Nanobody variants against a Bacillus PqqD family protein

The target is a PqqD family protein from Bacillus, or possibly one domain of it: MTKYIRNPFVNSRVINNKFYISNHKQGYELNEVSKEIWVLLKNPTSINDITHYIIEEFDGDKDEISKDIEDFIIQLHSKELVDKV

The starting nanobody, numbered sequentially along its chain, is: QVQLQESGGGLVQPGGSLRLSCAASGRTIRTMLGSWFRQAPGKEREFVAVAPPNGMIKFYADSVQGRFTVSRDDAKNTVYLQMNSLKPEDTAVYYCAIGEEIGPDRYYDYWGQGTQVTVSS

Co-folded model of the target and the binder:
């Protein structure tokens, strides 16, 4: 199963209580859920494992959460913020 | 078929704050990108911020990161730009733009008329 890991050259920081990740071109603000996903991606992690973890940690519609997570990971990969492994 | 009306611009001192609003009518923008651009006199229009429909990620130009916050209220069909710690170089006409992300690219079909923001002592 395809796993993703965050790109080691992407930096993170907190500015005014908001969590940002950045490459040298753009900054991206993550919310509470996507920040947790970013933490999980310190190690190679599949979308299924991410989804399982997030569903246990946050309330909400499982189908909507799963779709939002998949779209988020695809966006991160398209912007070279994570790598497939 | 989408009409955009910006508001909230004005004159403010350096270090001040303004909140811009962009009310959309004609159809819901819930599935579309809500974005802000700006154009200073004699310069090209530049990207400021975008709020995608999926709220897990927003992105900003480097020059505004940490000072500006883009947000949306889909129930009110409205996009916002909270601008804090304003600087004279933020002086521009600010435009709301509504569009779509197709692959790696963003396309904006709907634009507002703009609202003037002036940062001067």
């Amino acid at each position: 199963m395809t796993k993703y890991i965050r790109n080691p050259f992407v930096n993170s920081r907190v500015i005014n209580n908001k969590f940002y990740i950045s490459n040298h071109k753009q900054g991206y603000e993550l919310n509470e859920v996507s920040k947790e996903i970013w933490v999980l991606l310190k190690n190679p992690t599949s979308i299924n494992d991410i989804t399982h973890y997030i569903i246990e940690e946050f309330d909400g519609d499982k189908d909507e959460i799963s779709k939002d997570i998949e779209d988020f990971i695809i966006q991160l990969h398209s912007k070279e913020l994570v790598d497939k492994v | 078929q989408v009409q955009l009306q910006e508001s909230g611009g004005g004159l403010v001192q350096p270090g001040g704050s303004l909140r811009l609003s962009c009310a959309a009518s004609g159809r819901t923008i819930r599935t579309m990108l809500g974005s802000w651009f700006r154009q200073a006199p004699g310069k090209e229009r530049e990207f400021v911020a975008v709020a995608p429909p999926n709220g897990m990620i927003k992105f900003y130009a480097d020059s505004v990161q940490g000072r500006f916050t883009v947000s949306r209220d889909d129930a009110k069909n409205t996009v916002y730009l909270q601008m804090n710690s304003l600087k004279p170089e933020d002086t521009a006409v600010y435009y709301c733009a509504i569009g779509e992300e197709i692959g790696p690219d963003r396309y904006y079909d709907y634009w507002g008329q703009g609202t003037q923001v002036t940062v001067s002592s």

None of these binders has been made or assayed; every structure and every effect on binding is a prediction.

The first variant, F59D in the binder's CDR2, is predicted to impair binding severely. F59 lies against target Y28 and K79, while aspartate keeps only Y28 and forms no salt bridge with the lysine. The binder's framework also loosens, with Q65 leaving target G27 and T69 leaving target K18. A small charged group is probably a poor cover for the tyrosine ring. The starting design remains the parent.

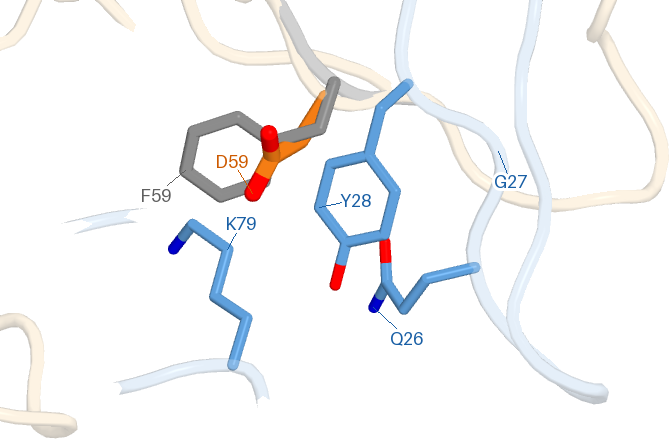
F59D, with the old side chain in gray, the new one in orange, and target Q26, G27, Y28 and K79 in blue. Here and below, any dashes link polar atoms that lie close in one sampled model; some don't hold up in repeat predictions, and the text doesn't count them.

T28S, in the binder's CDR1, is expected to make no real difference. Neither threonine nor serine maintains contact with the target, so removing the methyl group leaves the interface alone. The change is not kept.

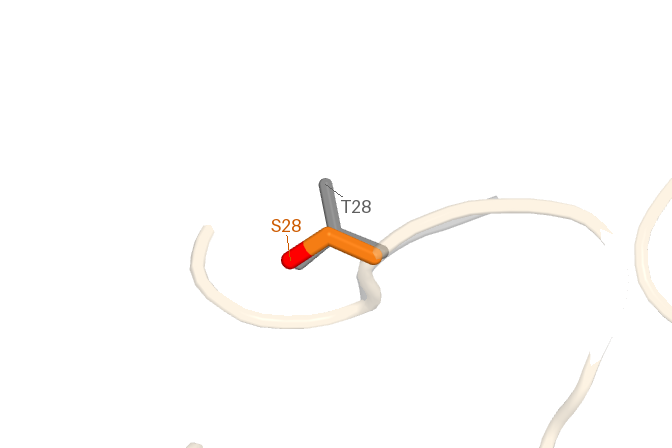
T28S, with no target residue near enough to be drawn.

With I57L in CDR2, predicted binding stays about level. The isoleucine sits among target Y28, L30 and F72. Leucine keeps both aromatics and trades L30 for L76 and K79, while binder N54 loses its hydrogen bond to the backbone of target D68. This hydrophobic patch seems to accept either aliphatic shape, and the parent keeps I57.

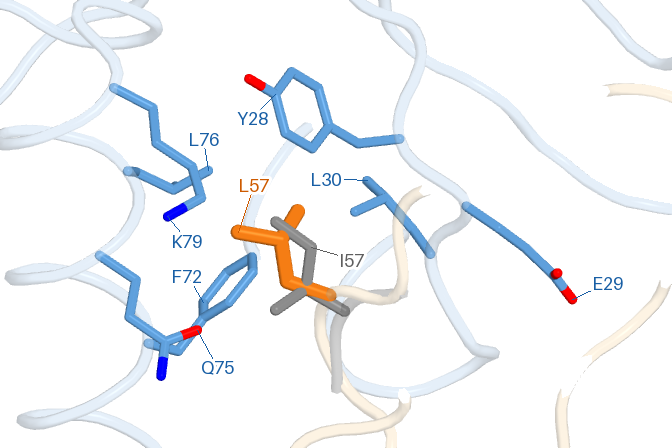
I57L among target Y28, L30, F72, L76 and K79.

Combining G55T, M56L and K58I in CDR2 is expected to hurt badly, and the nanobody can no longer be placed reliably on the target. In the parent, the G55 backbone hydrogen-bonds to target N31. M56 nestles among target V33, S34, D68, I69 and F72, with a backbone hydrogen bond to S34, and K58 pairs backbone to backbone with target E29. Altering so much of this segment may disturb its main-chain fit, but no one change can be blamed. All are dropped.

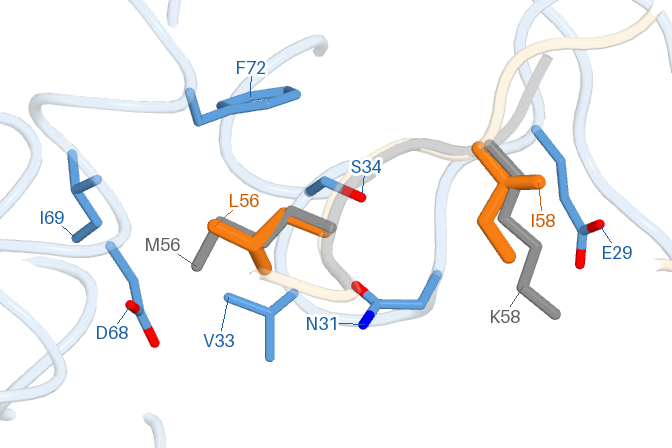
M56L and K58I near target E29, N31, V33, S34, D68 and F72.

F59L has little predicted effect. Leucine holds on to target Y28 and touches Q26 instead of K79, while binder Q65 no longer rests against target G27. An aromatic ring is apparently dispensable here if a nonpolar side chain still covers Y28. The parent is unchanged.

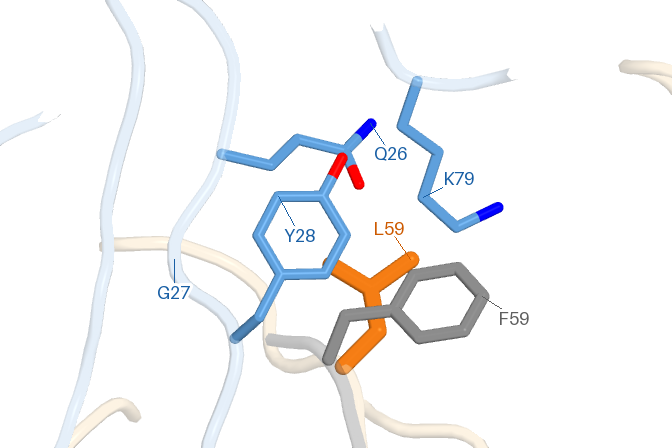
F59L beside target Q26, G27, Y28 and K79.

N54K, in CDR2, is predicted to impair binding. The asparagine lies against target D68 and hydrogen-bonds to its backbone. Lysine stays in contact but exchanges that bond for a salt bridge with the D68 side chain. An exposed ion pair may return too little to pay for ordering a long, flexible residue, and N54 stays.

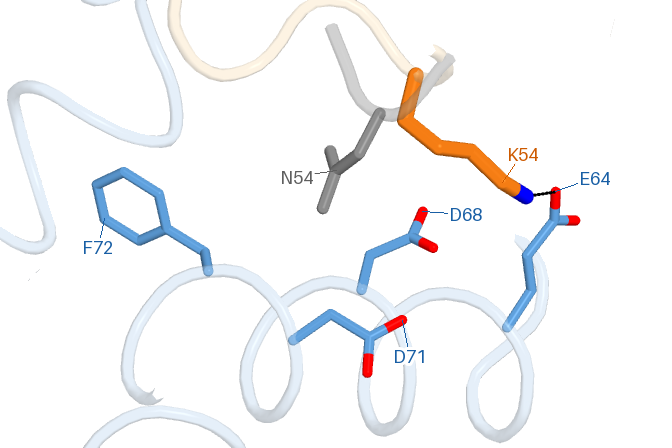
N54K near target E64, D68, D71 and F72.

F59I is predicted to improve binding, and this variant becomes the parent. Like leucine, isoleucine touches target Q26 and Y28 and gives up the phenylalanine's contact with K79. Binder Q65 loses its hydrogen bond to target G27, and binder T69 leaves target K18, so the contacts alone do not explain the gain. Perhaps the beta-branched side chain steadies the binder's strand or fits Y28 more snugly.

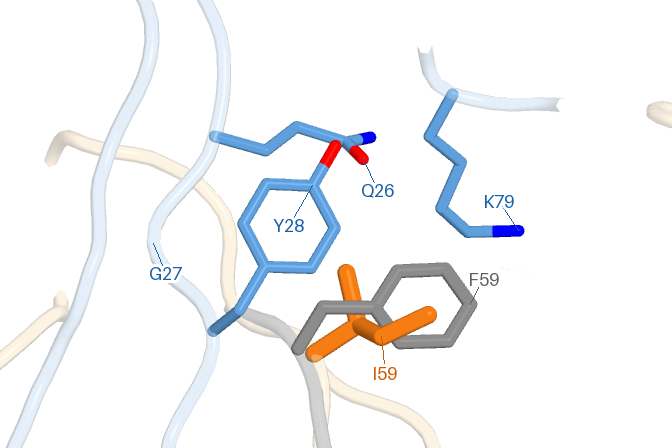
F59I beside target Q26, G27, Y28 and K79.

At the same position, I59Y is expected to hurt considerably. Tyrosine gives up target Q26 and lies against Y28 and K79, much as phenylalanine did. That reversion may cost something, and the hydroxyl may be hard to accommodate, though the contacts do not account for so large a loss. I59 is retained.

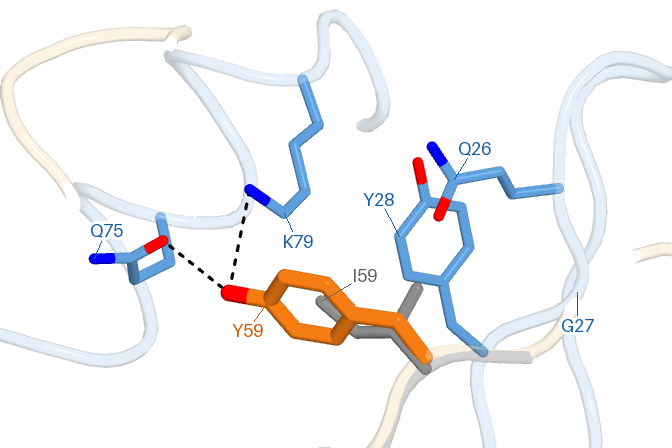
I59Y with target Q26, Y28, Q75 and K79.

M56H is predicted to impair binding sharply, leaving no trustworthy model of the complex. Methionine threads a flexible, nonpolar chain between target V33, S34, D68, I69 and F72. A rigid, polar imidazole probably matches that largely hydrophobic recess poorly, and the change is discarded.

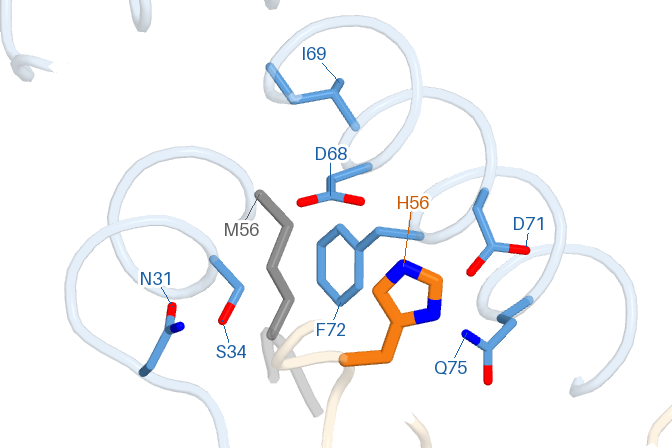
M56H, laid onto the parent's pose, with target N31, S34, D68, I69 and F72.

K58P is expected to hurt greatly, and the binding mode becomes uncertain. Binder K58 rests against target E29, and their backbones are hydrogen-bonded at the edge of a target strand. Proline has no amide hydrogen and restricts the main chain, either of which could spoil such a pairing. The parent keeps its lysine.

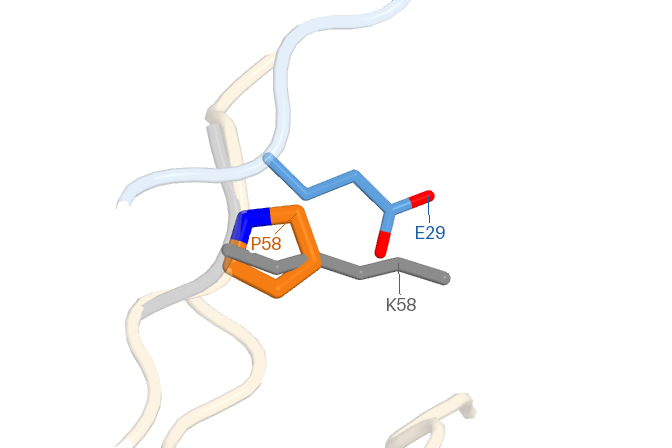
K58P, laid onto the parent's pose, opposite target E29.

Together, N54T, M56L and I59F are predicted to impair binding heavily. T54 only grazes target D68 and lacks the asparagine's hydrogen bond. L56 preserves most of the methionine's contacts, including the backbone bond to target S34, but misses I69. F59 meets target Y28, Q75 and K79, and binder E101 gains a hydrogen bond to Q75. A looser hold around target D68 and I69 is a plausible cause, although the effects cannot be separated. None is carried forward.

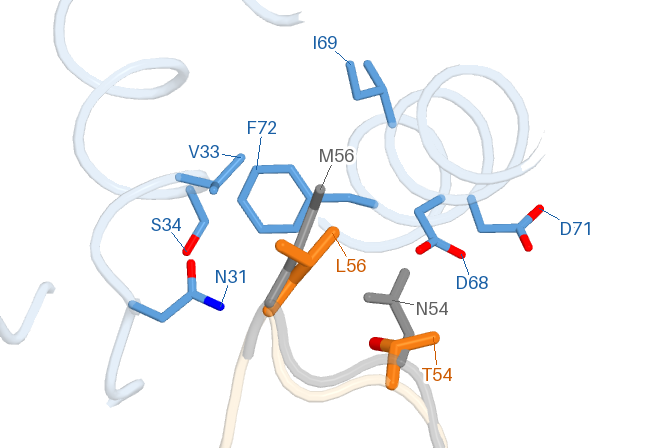
M56L and N54T near target V33, S34, D68, I69 and F72.

The next variant joins M56Y and I59F with E101K in CDR3, and it is expected to hurt substantially. Y56 keeps the methionine's partners, reaches target I37 and adds a backbone pairing with target N31. F59 returns to target Y28 and K79. K101 forfeits the glutamate's salt bridge with K79 and only brushes target Q75. The bulky tyrosine might strain the recess, or the lysine might lack a partner in this setting; either way, extra contacts do not guarantee a better prediction. The parent stands.

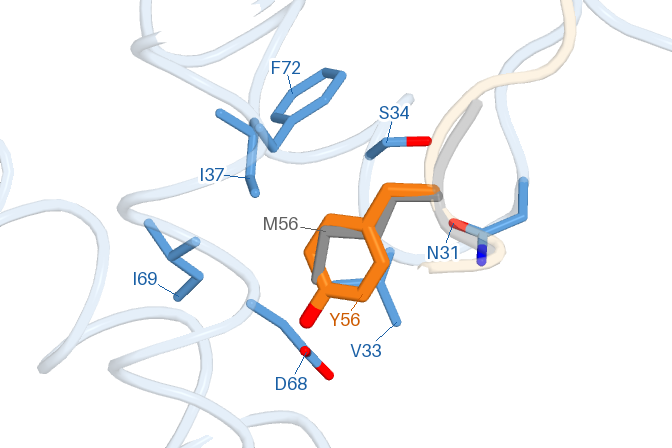
M56Y among target N31, V33, S34, I37, D68, I69 and F72.

N54L, G55L and E101Q in combination are predicted to impair binding drastically, with no dependable placement of the nanobody. Leucine cannot reproduce the side-chain hydrogen bond from binder N54 to target D68, and glutamine cannot form the salt bridge with target K79. Binder G55, whose backbone binds target N31, may need glycine's freedom to make its turn. Any of these could be responsible, and all are set aside.

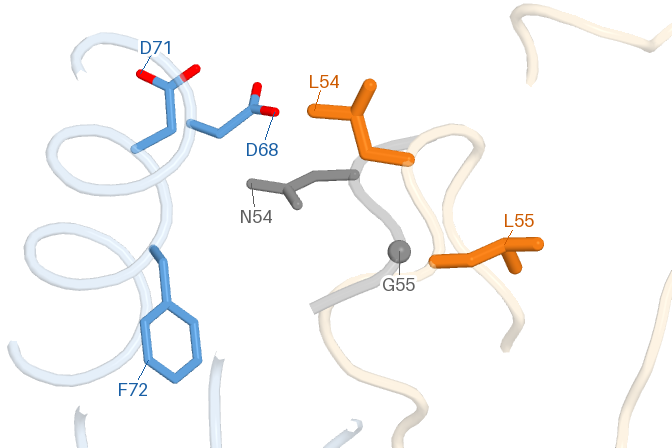
N54L and G55L near target D68, D71 and F72.

On its own, N54Y is expected to hurt a great deal. Where asparagine touches target D68 and binds its backbone, tyrosine finds no lasting partner. Taken with the lysine result, this suggests that the position suits a short polar residue close to the target helix. N54 is kept.

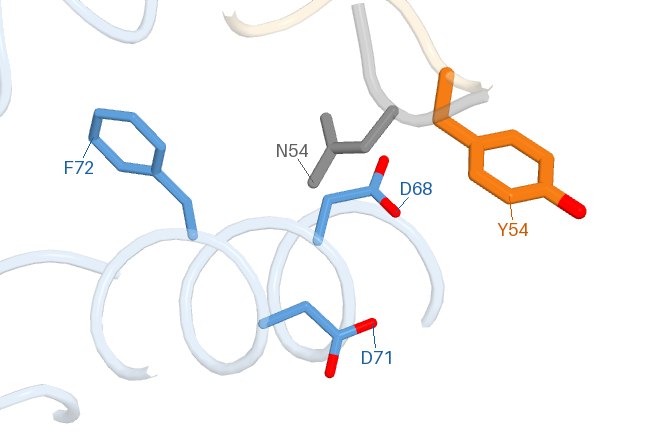
N54Y near target D68, D71 and F72.

R106F, in CDR3, is expected to help. The arginine puts a positive charge near target K79; phenylalanine removes it and lies against target Q75. The binder's E101 side chain and P104 backbone both gain hydrogen bonds to Q75, although N54 loses its bond to target D68. Relief of repulsion and a closer seating of CDR3 on the helix probably both contribute. The new parent carries I59 and F106.

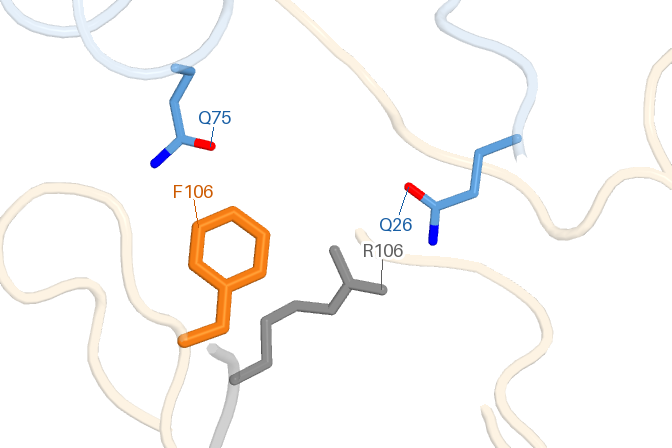
R106F with target Q26 and Q75.

Back in CDR2, I57H is predicted to impair binding severely, and the model no longer settles on a credible complex. The isoleucine covers target Y28, L30 and F72, a patch that also accepted leucine. Histidine would bury polar ring nitrogens there, probably with nothing to hydrogen-bond to. The parent keeps I57.

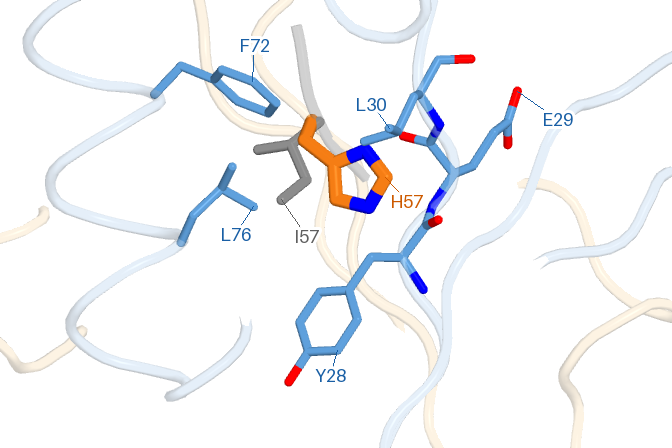
I57H, laid onto the parent's pose, among target Y28, L30, F72 and L76.

F106L is expected to hurt. Unlike phenylalanine, which rests on target Q75, leucine does not stay in touch with the target, and the bond from binder P104 to Q75 disappears. Hydrogen bonds return from binder N54 to target D68 and from binder G66 to target N16, but do not compensate. Since leucine is also uncharged, the phenyl ring seems to offer something of its own, probably reach and a flat face for Q75. F106 stays.

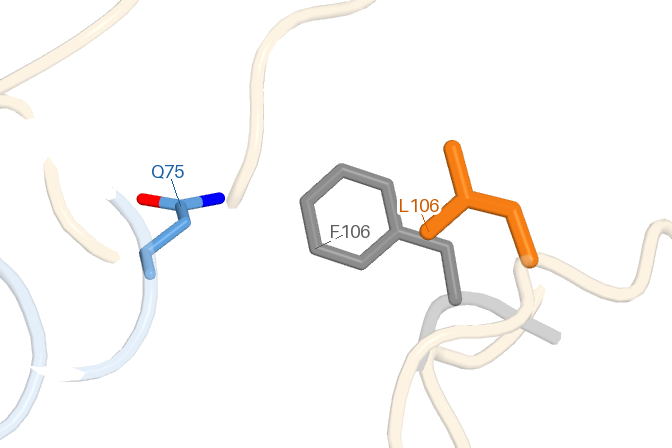
F106L beside target Q75.

K58G is predicted to impair binding markedly, leaving the nanobody's position in doubt. Glycine could in principle keep the backbone pairing with target E29, but it has no side chain to lay against that residue and makes the main chain much more flexible. Together with the proline result, this suggests that the pairing needs a residue comfortable in an extended strand. K58 is retained.

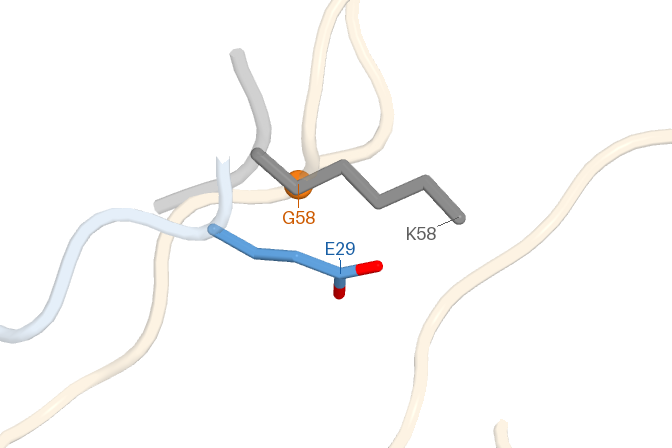
K58G, laid onto the parent's pose, opposite target E29.

A variant combining I59F in CDR2 with E101K and G103T in CDR3 is predicted to improve binding. F59 leaves target Q26 and spans Y28, Q75 and K79. K101 hydrogen-bonds to target Q75, as the glutamate did, and adds a salt bridge with D71. Where G103 offered a backbone hydrogen bond to Q75, threonine hydrogen-bonds to D71 and lies against both D71 and I74. Binder M56 also gains a backbone pairing with target N31, and binder P104 comes to rest on target S78. CDR3 thus covers more of the helix, which plausibly explains the gain, though no single change can be credited. I59F and E101K both appeared in a much poorer variant that had Y56, G103 and R106, so their value may depend on their neighbours. All three changes are kept.

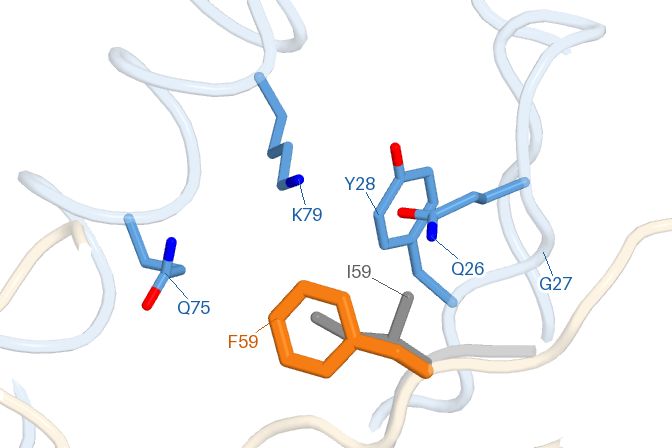
I59F with target Q26, G27, Y28, Q75 and K79.

This variant is the best overall, with a confidently modelled interface and much better predicted binding than the starting design. Position 59 is back to phenylalanine, so the net changes are E101K, G103T and R106F, all in CDR3.

Its sequence is: QVQLQESGGGLVQPGGSLRLSCAASGRTIRTMLGSWFRQAPGKEREFVAVAPPNGMIKFYADSVQGRFTVSRDDAKNTVYLQMNSLKPEDTAVYYCAIGEKITPDFYYDYWGQGTQVTVSS

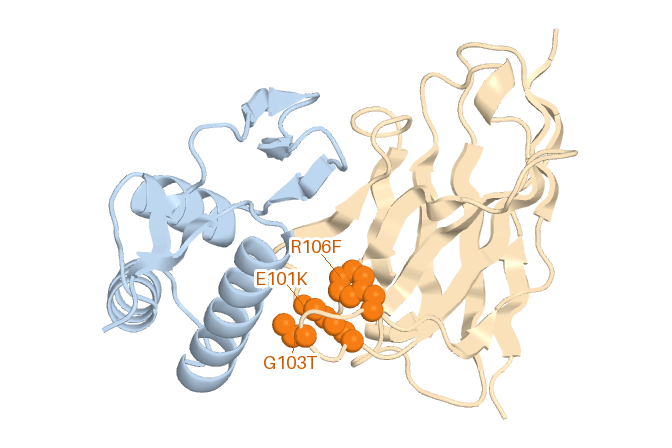
The final complex, with the target in pale blue, the binder in pale orange and the side chains that differ from the start as orange spheres.

The predictions favor a binder that pairs with the edge of the target's strand while covering the adjacent helix. The backbones of binder G55, M56, K58 and Y60 bind target N31, E29 and G27, with framework Y60 and Q65 also resting on target Y20. This segment does best with its shape preserved: lysine at 58 rather than proline or glycine, and probably glycine at 55, although that residue was only changed in combinations. Methionine is preferred at 56, against target S34, D68 and F72, and isoleucine or leucine at 57, over Y28 and F72; histidine fares badly at both. Position 54 favors asparagine over lysine or tyrosine. Position 59 needs a nonpolar cover for target Y28, such as isoleucine or phenylalanine, and aspartate and tyrosine are best avoided.

Along the helix, the predictions favor phenylalanine at binder 106, against target Q75, over either a leucine that loses contact or an arginine close to target K79. With that ring in place, they favor lysine at 101 and threonine at 103, tested together alongside F59, to engage target D71, I74 and Q75.